# Engineering a nanobody against a Luteimonas monooxygenase

Target, an antibiotic biosynthesis monooxygenase from Luteimonas: MPTSHADARYGLTGTMRATPGNRDAVVALLLRDVAELKPAGCHLYVVGLDPEDADLIRVTEVWDSRQAHRDSLQLPSVRAAIAEAMPMLTGEFTRTEFSAVGGLGLPE

Starting nanobody: EVQLQASGGGFVQPGGSLRLSCAASGSPISNYDVGWFRQAPGKEREFVSAIDGSDEDKSYYADSVKGRFTISRDNSKNTVYLQMNSLRAEDTATYYCAPLEEIFGGDKDDYWGQGTQVTVSS

Co-folded model of the target and the binder:
């Protein structure tokens, strides 16, 4: 059995809204230096464009643990990307946590 | 765990100045990137300015405040400041400070806390 609830990883999915005309620039920042996420405990990091709302960005992530995700927010590359993106974002964020029990593309 | 408290708001005429303070407790403020946000009645909260925790020469501004607002940090007082000059009616809002890390990927909760009211009117 690849994954049980006791072995579940930390899942996070959410949205953020760019100010008009800035979605692509924000996406570029979110995708900068993503290779540094794997050694920090990230197993999945997907940045998507909402097909109906031209300003909305969707992100889905899977991490070793909630703490690994929180620690990653202190990485210099992640902090830089967040700070550079903030002037191009509104204050609209949504967030949903889930237990990632497994999936194609996730490690066992 | 850091706790941030915004203060220094007030009533001011157009063209006037105010300085807001974001005082930290529980942790050194230099461990965090600190941002100022504002929300006017009936509007979405918006970014105003931020300062890098590790490099105090790095600061960021919304286009609407560039050249008028200056963010700074005093580590000995564990406080981030927002100097607001040339204030306009559209700057009227409740101003909040928060660690950027909590806004982007934090656990949520009410990290906005109490804000400080800035009212710009003749």
């Amino acid at each position: 059995m690849p994954t049980s609830h006791a072995d579940a990883r930390y899942g996070l999915t959410g949205t953020m809204r760019a100010t008009p005309g800035n979605r692509d620039a924000v996406v570029a920042l979110l995708l900068r230096d993503v290779a540094e996420l794997k050694p920090a405990g990230c197993h999945l990091y997907v940045v998507g464009l909402d097909p109906e709302d031209a300003d909305l960005i969707r992100v889905t992530e899977v991490w070793d643990s909630r703490q690994a995700h929180r620690d990653s927010l202190q990485l210099p590359s992640v902090r830089a990307a967040i700070a550079e993106a903030m002037p191009m974002l509104t204050g609209e964020f949504t967030r949903t946590e889930f237990s990632a029990v497994g999936g194609l593309g996730l490690p066992e | 765990e850091v706790q941030l408290q915004a203060s220094g708001g007030g009533f001011v005429q157009p063209g006037g100045s105010l300085r807001l303070s974001c005082a930290a407790s529980g942790s050194p403020i230099s461990n965090y990137d600190v941002g100022w946000f504002r929300q006017a009645p009936g509007k979405e909260r918006e970014f105003v300015s931020a300062i890098d925790g590790s490099d105090e020469d790095k600061s960021y501004y919304a286009d609407s405040v560039k050249g008028r607002f200056t963010i700074s940090r005093d580590n000995s007082k564990n406080t981030v400041y927002l100097q607001m000059n040339s204030l306009r009616a559209e700057d009227t809002a409740t101003y909040y400070c928060a660690p950027l890390e909590e806004i982007f990927g934090g656990d949520k909760d009410d990290y906005w806390g109490q804000g400080t009211q800035v009212t710009v009117s003749s």

Numbering runs sequentially along each chain and follows no antibody scheme. The target site has a hydrophobic pocket formed by Met16, Leu30, Ile82, Met86, Leu89 and Phe93. Nearby lie a helical rim bearing Leu73, Gln74, Arg79 and Ala83, and a basic patch of Arg66, Arg70 and Arg95.

The nanobody's CDR3 loop places Phe104 in the pocket and Asp107 against the basic patch. Its CDR1 residue Asp33 pairs with target Arg79, while its framework residues Phe37 and Phe47 cover target Met86.

All structures here are computed, and every effect on binding is judged from a model's assessment of the interface, without any measurement. Each variant is built on and compared with the working design, meaning the best so far.

## CDR3 across the pocket and basic patch

Variant 1 combines Leu100Val and Phe104Met. Leu100 rests on target Ile82, Ala83 and Met86, while Phe104 touches target Met16, Ile82, Met86, Leu89 and Phe93. Predicted affinity decreases sharply.

Val100 loses target Ala83, and Met104 retains only target Ile82 and Phe93. A shorter side chain beside the pocket and a flexible one in place of the ring probably leave hydrophobic surface uncovered, although their effects cannot be separated.

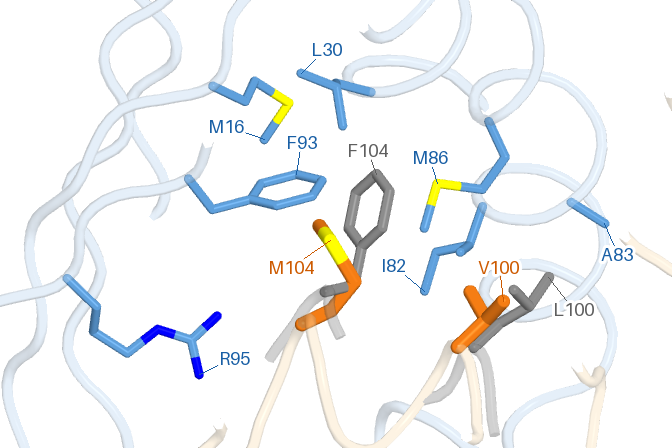
Phe104Met and Leu100Val near target Met16, Ile82, Met86 and Phe93, with old side chains gray, new ones orange and target residues blue. Here and below, any dashes link polar atoms that lie close in one sampled model; only those that persist from model to model count as bonds in the text.

Variant 2 introduces Phe104Arg, Gly105Phe, Asp107Gly and Lys108Glu. Phe104 occupies the pocket, and Asp107 forms salt bridges with target Arg66, Arg70 and Arg95. Gly105 and Lys108 only graze the target. The predicted effect is negative.

Arg104 pairs with target Glu61 but gives up most pocket contacts. Phe105 finds target Leu12, Met16, Val59 and Arg95, while Gly107 and Glu108 scarcely engage. The new packing apparently cannot repay the loss of the original ring and acidic side chain.

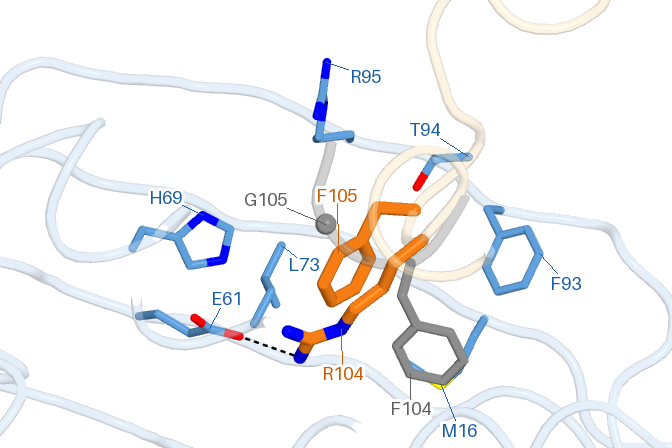
Phe104Arg and Gly105Phe beside target Met16, Glu61 and Arg95.

Variant 3 carries Gly53Arg, Leu100Val and Asp107Leu. Gly53, in CDR2, brushes target Arg79, Leu100 borders the pocket, and Asp107 engages the basic patch. Together, the mutations are expected to hurt binding.

Arg53 brings a positive charge against target Arg79, which loses its salt bridge to binder Glu101. Val100 keeps only target Ile82, and Leu107 cannot form salt bridges. Poorer charge matching is a likely cause, perhaps compounded by thinner packing.

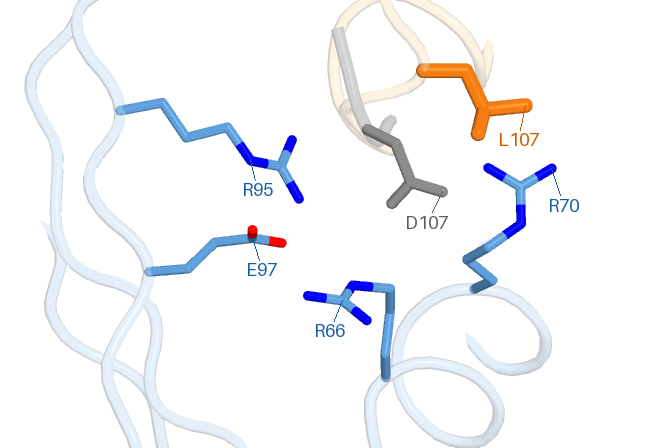
Asp107Leu with target Arg66, Arg70, Arg95 and Glu97.

Variant 4 rearranges hydrophobic side chains through Leu100Phe, Ile103Leu and Phe104Ile. All the original residues touch target Met86, and Ile103 and Phe104 also meet target Phe93. The combination is predicted to destabilize the complex.

Phe100 reaches target Leu89 and Phe93, and Leu103 gains a backbone hydrogen bond to target Arg95, but Ile104 touches only target Ile82. A ring at position 100 seems a poor substitute for one at 104, where it extends to target Met16.

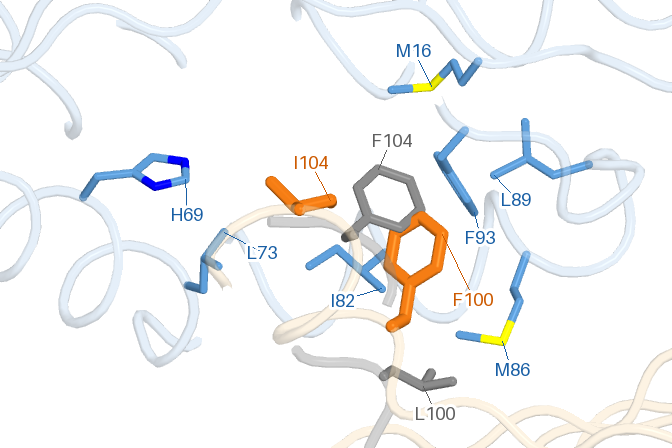
Phe104Ile and Leu100Phe among target Met16, Ile82, Met86, Leu89 and Phe93.

Variant 5, still built on the starting sequence, pairs Glu101Thr with Phe104Trp. Glu101 lies against target Leu73 and forms a salt bridge with target Arg79, while Phe104 sits in the pocket. Predicted affinity increases, and both mutations enter the working design.

Trp104 preserves the phenylalanine's contacts and adds target Leu30 and Ala85. Thr101 trades the salt bridge for a hydrogen bond to target Gln74. Fuller occupation of the pocket by the larger indole ring plausibly explains the gain, though the threonine may contribute.

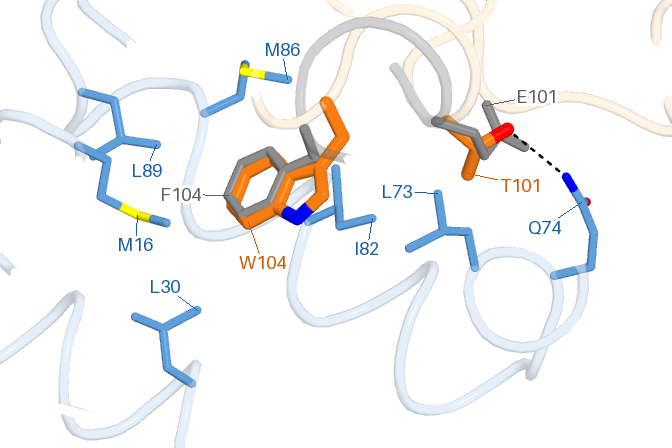
Phe104Trp and Glu101Thr with target Met16, Leu30, Leu73, Gln74 and Met86.

## The helical rim and neighboring arginines

Variant 6 makes Asp33Ala, Leu100Ala and Asp107His. In the working design, Asp33 pairs with target Arg79, Leu100 touches target Ala83 and Met86, and Asp107 pairs with target Arg95. This set is expected to hurt.

Ala33 still touches the arginine but cannot balance its charge, Ala100 and His107 make only glancing contact, and binder Trp104 loses target Phe93. Lost salt bridges and packing probably outweigh new rim contacts from binder Tyr32 and Asp52.

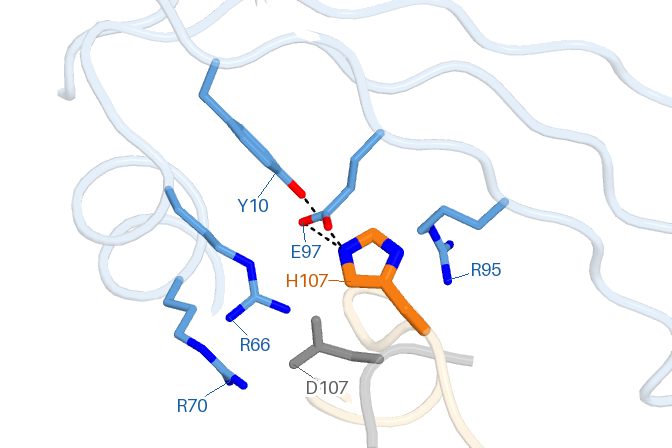
Asp107His near target Tyr10, Arg66, Arg95 and Glu97.

Variant 7 combines Asp52Thr, Thr101Gln and Asp107Glu. Asp52 has no stable partner, Thr101 contacts target Leu73 and Gln74, and Asp107 pairs with target Arg95. The mutations are predicted to stabilize the complex, and all three are carried forward.

Gln101 lies against target Leu73 and Arg79, while Thr52 just brushes target Ala83. Glu107 keeps the salt bridge and also leans on target Arg70, and binder Gly105 gains a backbone hydrogen bond to target Arg95. The longer side chains at 101 and 107 may reach the arginines more comfortably.

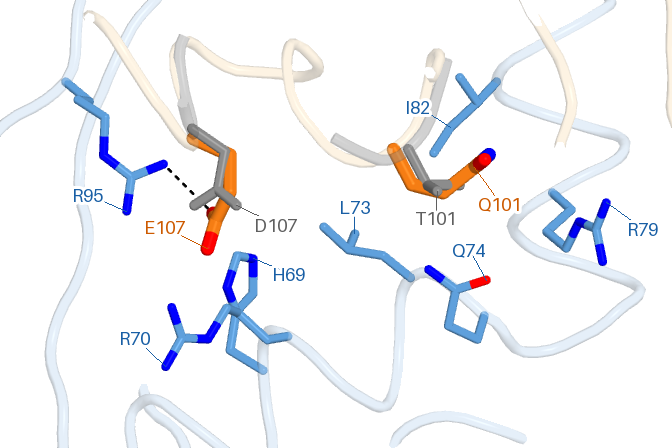
Thr101Gln and Asp107Glu beside target Arg70, Leu73, Arg79 and Arg95.

Variant 8 introduces Gln101Ser, Gly105Ala, Glu107Asp and Lys108Arg. Gln101 rests on the rim, Gly105 and Glu107 hold target Arg95, and Lys108 sits near the similarly charged target Arg70. Predicted affinity is essentially unchanged, so the working design stays.

Ser101 hydrogen-bonds to target Gln74, and Asp107 pairs with target Arg66 and Arg70, near target Glu97. Ala105 retains the backbone bond and Arg108 the unfavorable charge. One set of polar contacts appears to replace another of similar value.

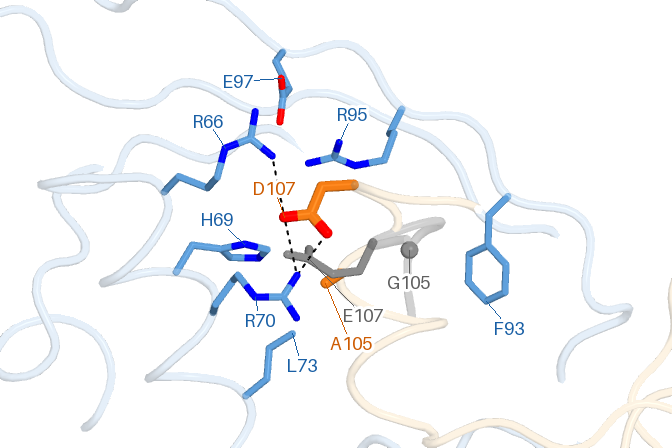
Glu107Asp and Gly105Ala with target Arg66, Arg70, Arg95 and Glu97.

## The pocket lining

Variant 9 carries Trp104Leu, Gly105Phe and Glu107Gly. Trp104 spans the pocket, Gly105 bonds to target Arg95, and Glu107 contacts target Arg70 and Arg95. Predicted affinity decreases.

Leu104 misses target Leu30, Ala85 and Leu89. Phe105 settles against target Met16, Leu73 and Ile82, while Gly107 offers a backbone hydrogen bond in place of a salt bridge. As in variant 2, a ring at 105 seems unable to compensate for losses at 104 and 107.

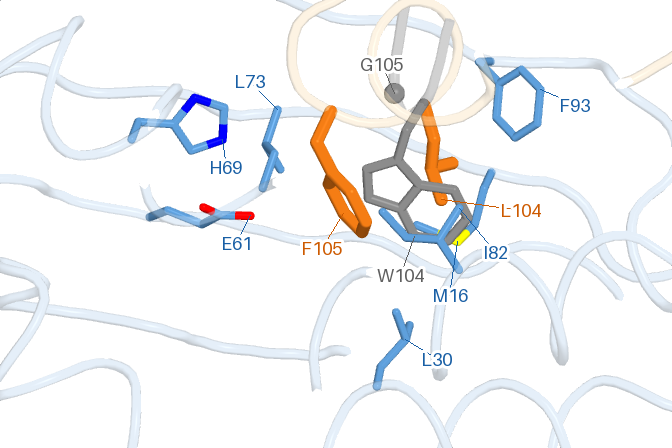
Trp104Leu and Gly105Phe among target Met16, Leu30, Leu73 and Ile82.

Variant 10 makes Gln101Asp, Trp104Phe and Glu107Asp, shortening the side chains that touch the rim, pocket and basic patch, respectively. The predicted effect is negative.

Asp101 hydrogen-bonds to target Gln74 and Asp107 pairs with target Arg70. Phe104 gains target Leu73 but loses Met16, Leu30, Ala85 and Leu89. Since variant 8 accommodates Asp107, the smaller ring or the new charge at 101 is the likelier cause.

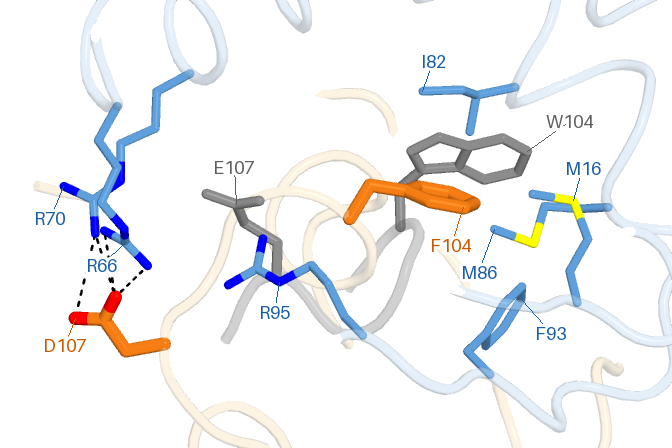
Trp104Phe and Glu107Asp with target Met16, Arg70, Ile82, Phe93 and Arg95.

## Backbone contacts and the periphery

Variant 11 pairs Glu56Pro with Gly105Ser. Glu56, in CDR2, makes no lasting target contact, and Gly105 has its backbone hydrogen bond to target Arg95. The predicted effect is about neutral, and the variant is set aside.

Pro56 likewise has no partner, and Ser105 preserves the bond. Binder Leu100 loses contact with target Ile82 at little apparent cost. A bond made through the backbone can presumably accommodate a small side chain.

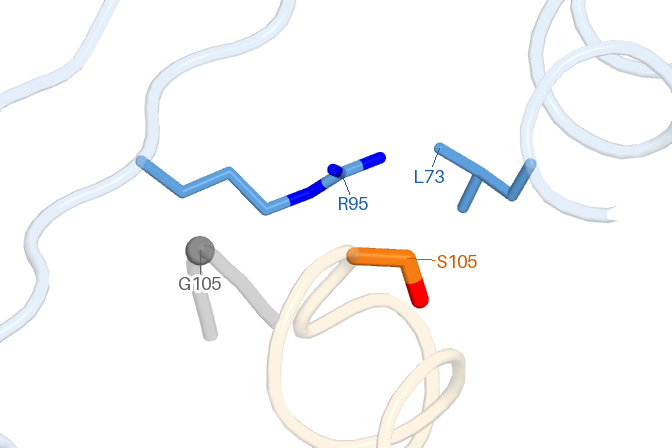
Gly105Ser near target Leu73 and Arg95, with the earlier binder superimposed on the new pose.

Variant 12 combines Asn31Leu and Ile103Val with the same Glu56Pro and Gly105Ser. Asn31 makes a backbone hydrogen bond to target Arg79, and Ile103 touches target Met86. This combination is expected to help, and all four mutations join the working design.

Leu31, Val103 and Ser105 keep their predecessors' contacts. Binder Glu107 gains packing against target Arg66 and loses its salt bridge to target Arg95. Comparison with variant 11 points to position 31 or 103, possibly in concert with the others, but the contacts do not explain the gain.

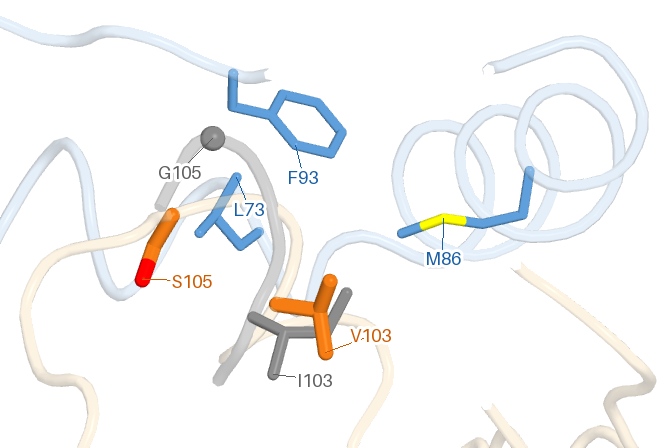
Gly105Ser and Ile103Val near target Leu73, Met86 and Phe93, with the earlier binder overlaid on the new pose.

## Salt bridges and the pocket edge

Variant 13 introduces Asp33Trp, Gln101Leu, Ser105Asp and Glu107Asn. Asp33 pairs with target Arg79, Gln101 touches target Leu73, Ser105 bonds to target Arg95, and Glu107 now pairs with target Arg70. The set is predicted to destabilize the complex severely.

Trp33 lies on target Arg79 and Ala83, Leu101 moves to target Ile82, and Asn107 nearly disengages. Asp105 forms a salt bridge with target Arg95. That probably cannot offset the missing salt bridges at 33 and 107, along with contacts lost by binder Leu31, Phe37 and Tyr60.

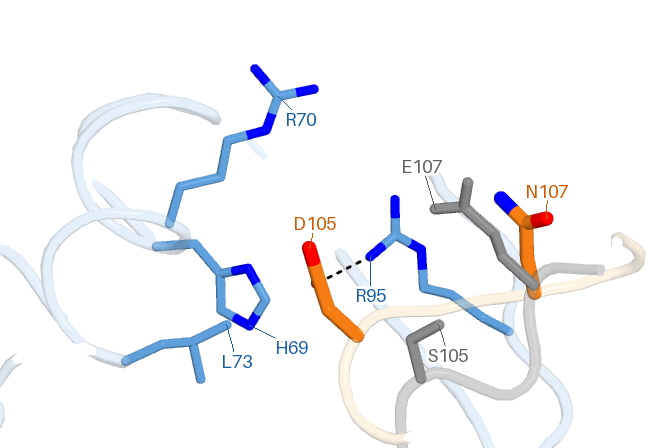
Glu107Asn and Ser105Asp beside target Arg70, Leu73 and Arg95, with the earlier binder superimposed on the new pose.

Variant 14 carries Leu100Tyr and Gly106Ser. Leu100 rests on target Ala83 and Met86, and Gly106 skims target Arg95. The predicted effect is strongly negative.

Tyr100 exchanges target Ala83 for Ile82, and Ser106 adds a backbone hydrogen bond to target Arg95. These modest changes do not account for so large a drop. The pocket edge may suit a bulky phenol poorly, or the loop may need glycine's flexibility.

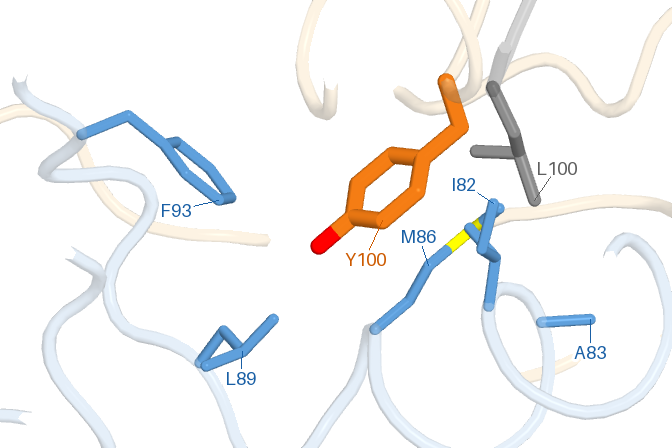
Leu100Tyr among target Ile82, Ala83, Met86 and Phe93.

Variant 15 makes Asp33Glu and Glu107Arg, changing the salt-bridge partners of target Arg79 and Arg70, respectively. Predicted affinity decreases greatly.

Glu33 preserves its salt bridge. Arg107 pairs with target Glu97 but sits close to target Arg66, Arg70 and Arg95, and binder Trp104 loses target Met86. Repulsion at the basic patch is the most plausible cause, though the longer acid at 33 could also matter.

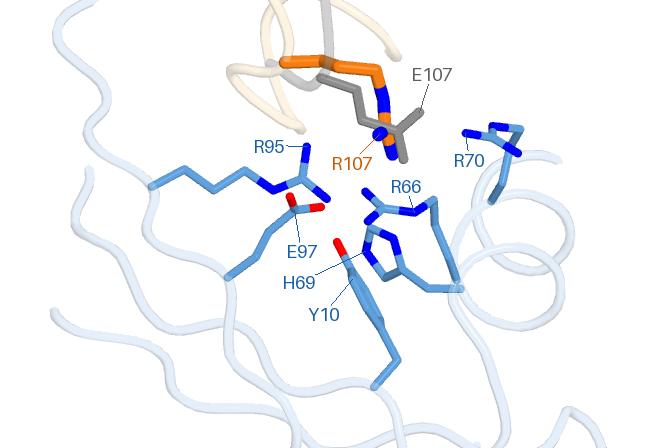
Glu107Arg with target Arg66, Arg70, Arg95 and Glu97.

Variant 16 combines Asp33Ile, Leu100Met, Ser105Gly and Gly106Arg. Asp33 pairs with target Arg79, Leu100 covers target Ala83 and Met86, and Ser105 bonds to target Arg95, which Gly106 lightly touches. These mutations are expected to hurt considerably.

The nanobody shifts on the target. Ile33 and Met100 find packing partners, but the salt bridge at 33 and the hydrogen bond at 105 disappear, and binder Val103 and Trp104 leave target Met86. Arg106 approaches target Arg70, so worsened electrostatics may help displace the loop.

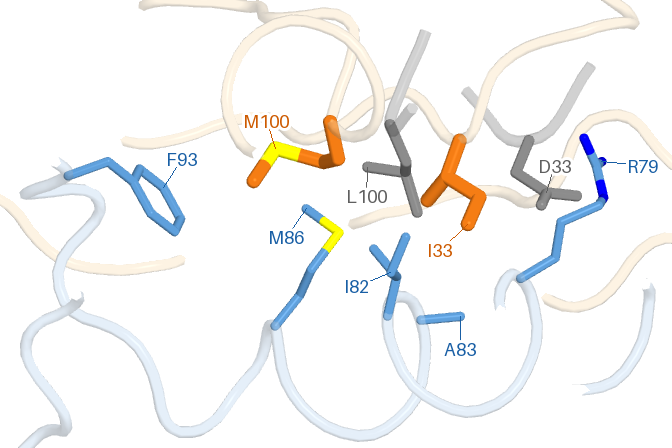
Asp33Ile and Leu100Met near target Arg79, Ile82, Ala83, Met86 and Phe93.

## The whole interface

The best design is variant 12: EVQLQASGGGFVQPGGSLRLSCAASGSPISLYDVGWFRQAPGKEREFVSAITGSDPDKSYYADSVKGRFTISRDNSKNTVYLQMNSLRAEDTATYYCAPLQEVWSGEKDDYWGQGTQVTVSS

It carries Asn31Leu, Asp52Thr, Glu56Pro, Glu101Gln, Ile103Val, Phe104Trp, Gly105Ser and Asp107Glu. Its interface is modelled with confidence, and its predicted affinity is far higher than the starting nanobody's.

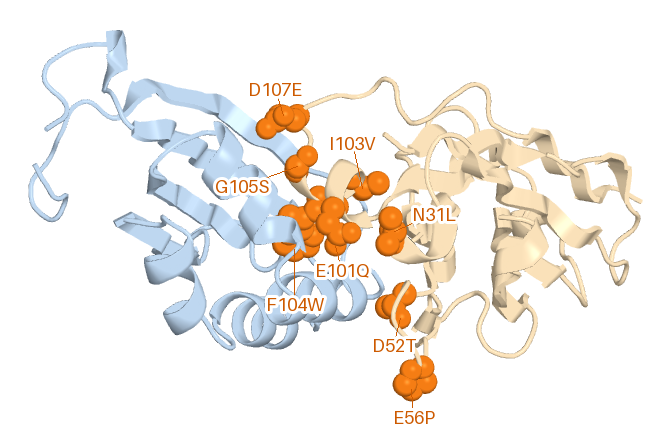
The final complex, with the target pale blue, the binder pale orange and side chains that differ from the start as orange spheres.

Because every variant combines mutations, preferences at single positions remain inferences. The predictions favor a large aromatic in the pocket, best supplied by binder Trp104, with binder Phe37, Phe47, Leu100 and Val103 surrounding target Met86. They also favor acids facing the target's arginines: Asp33 at the rim and Glu107 at the basic patch, where aspartate can also serve. A neutral polar residue suits binder position 101, and a small one at 105 can keep the backbone bond to target Arg95.

The predictions disfavor variants that shrink the side chain at 104, replace Leu100 or Gly106, remove the negative charge at 33 or 107, or add positive charge near the target's arginines. Extra contacts elsewhere are not expected to make up for an underfilled pocket or mismatched charges.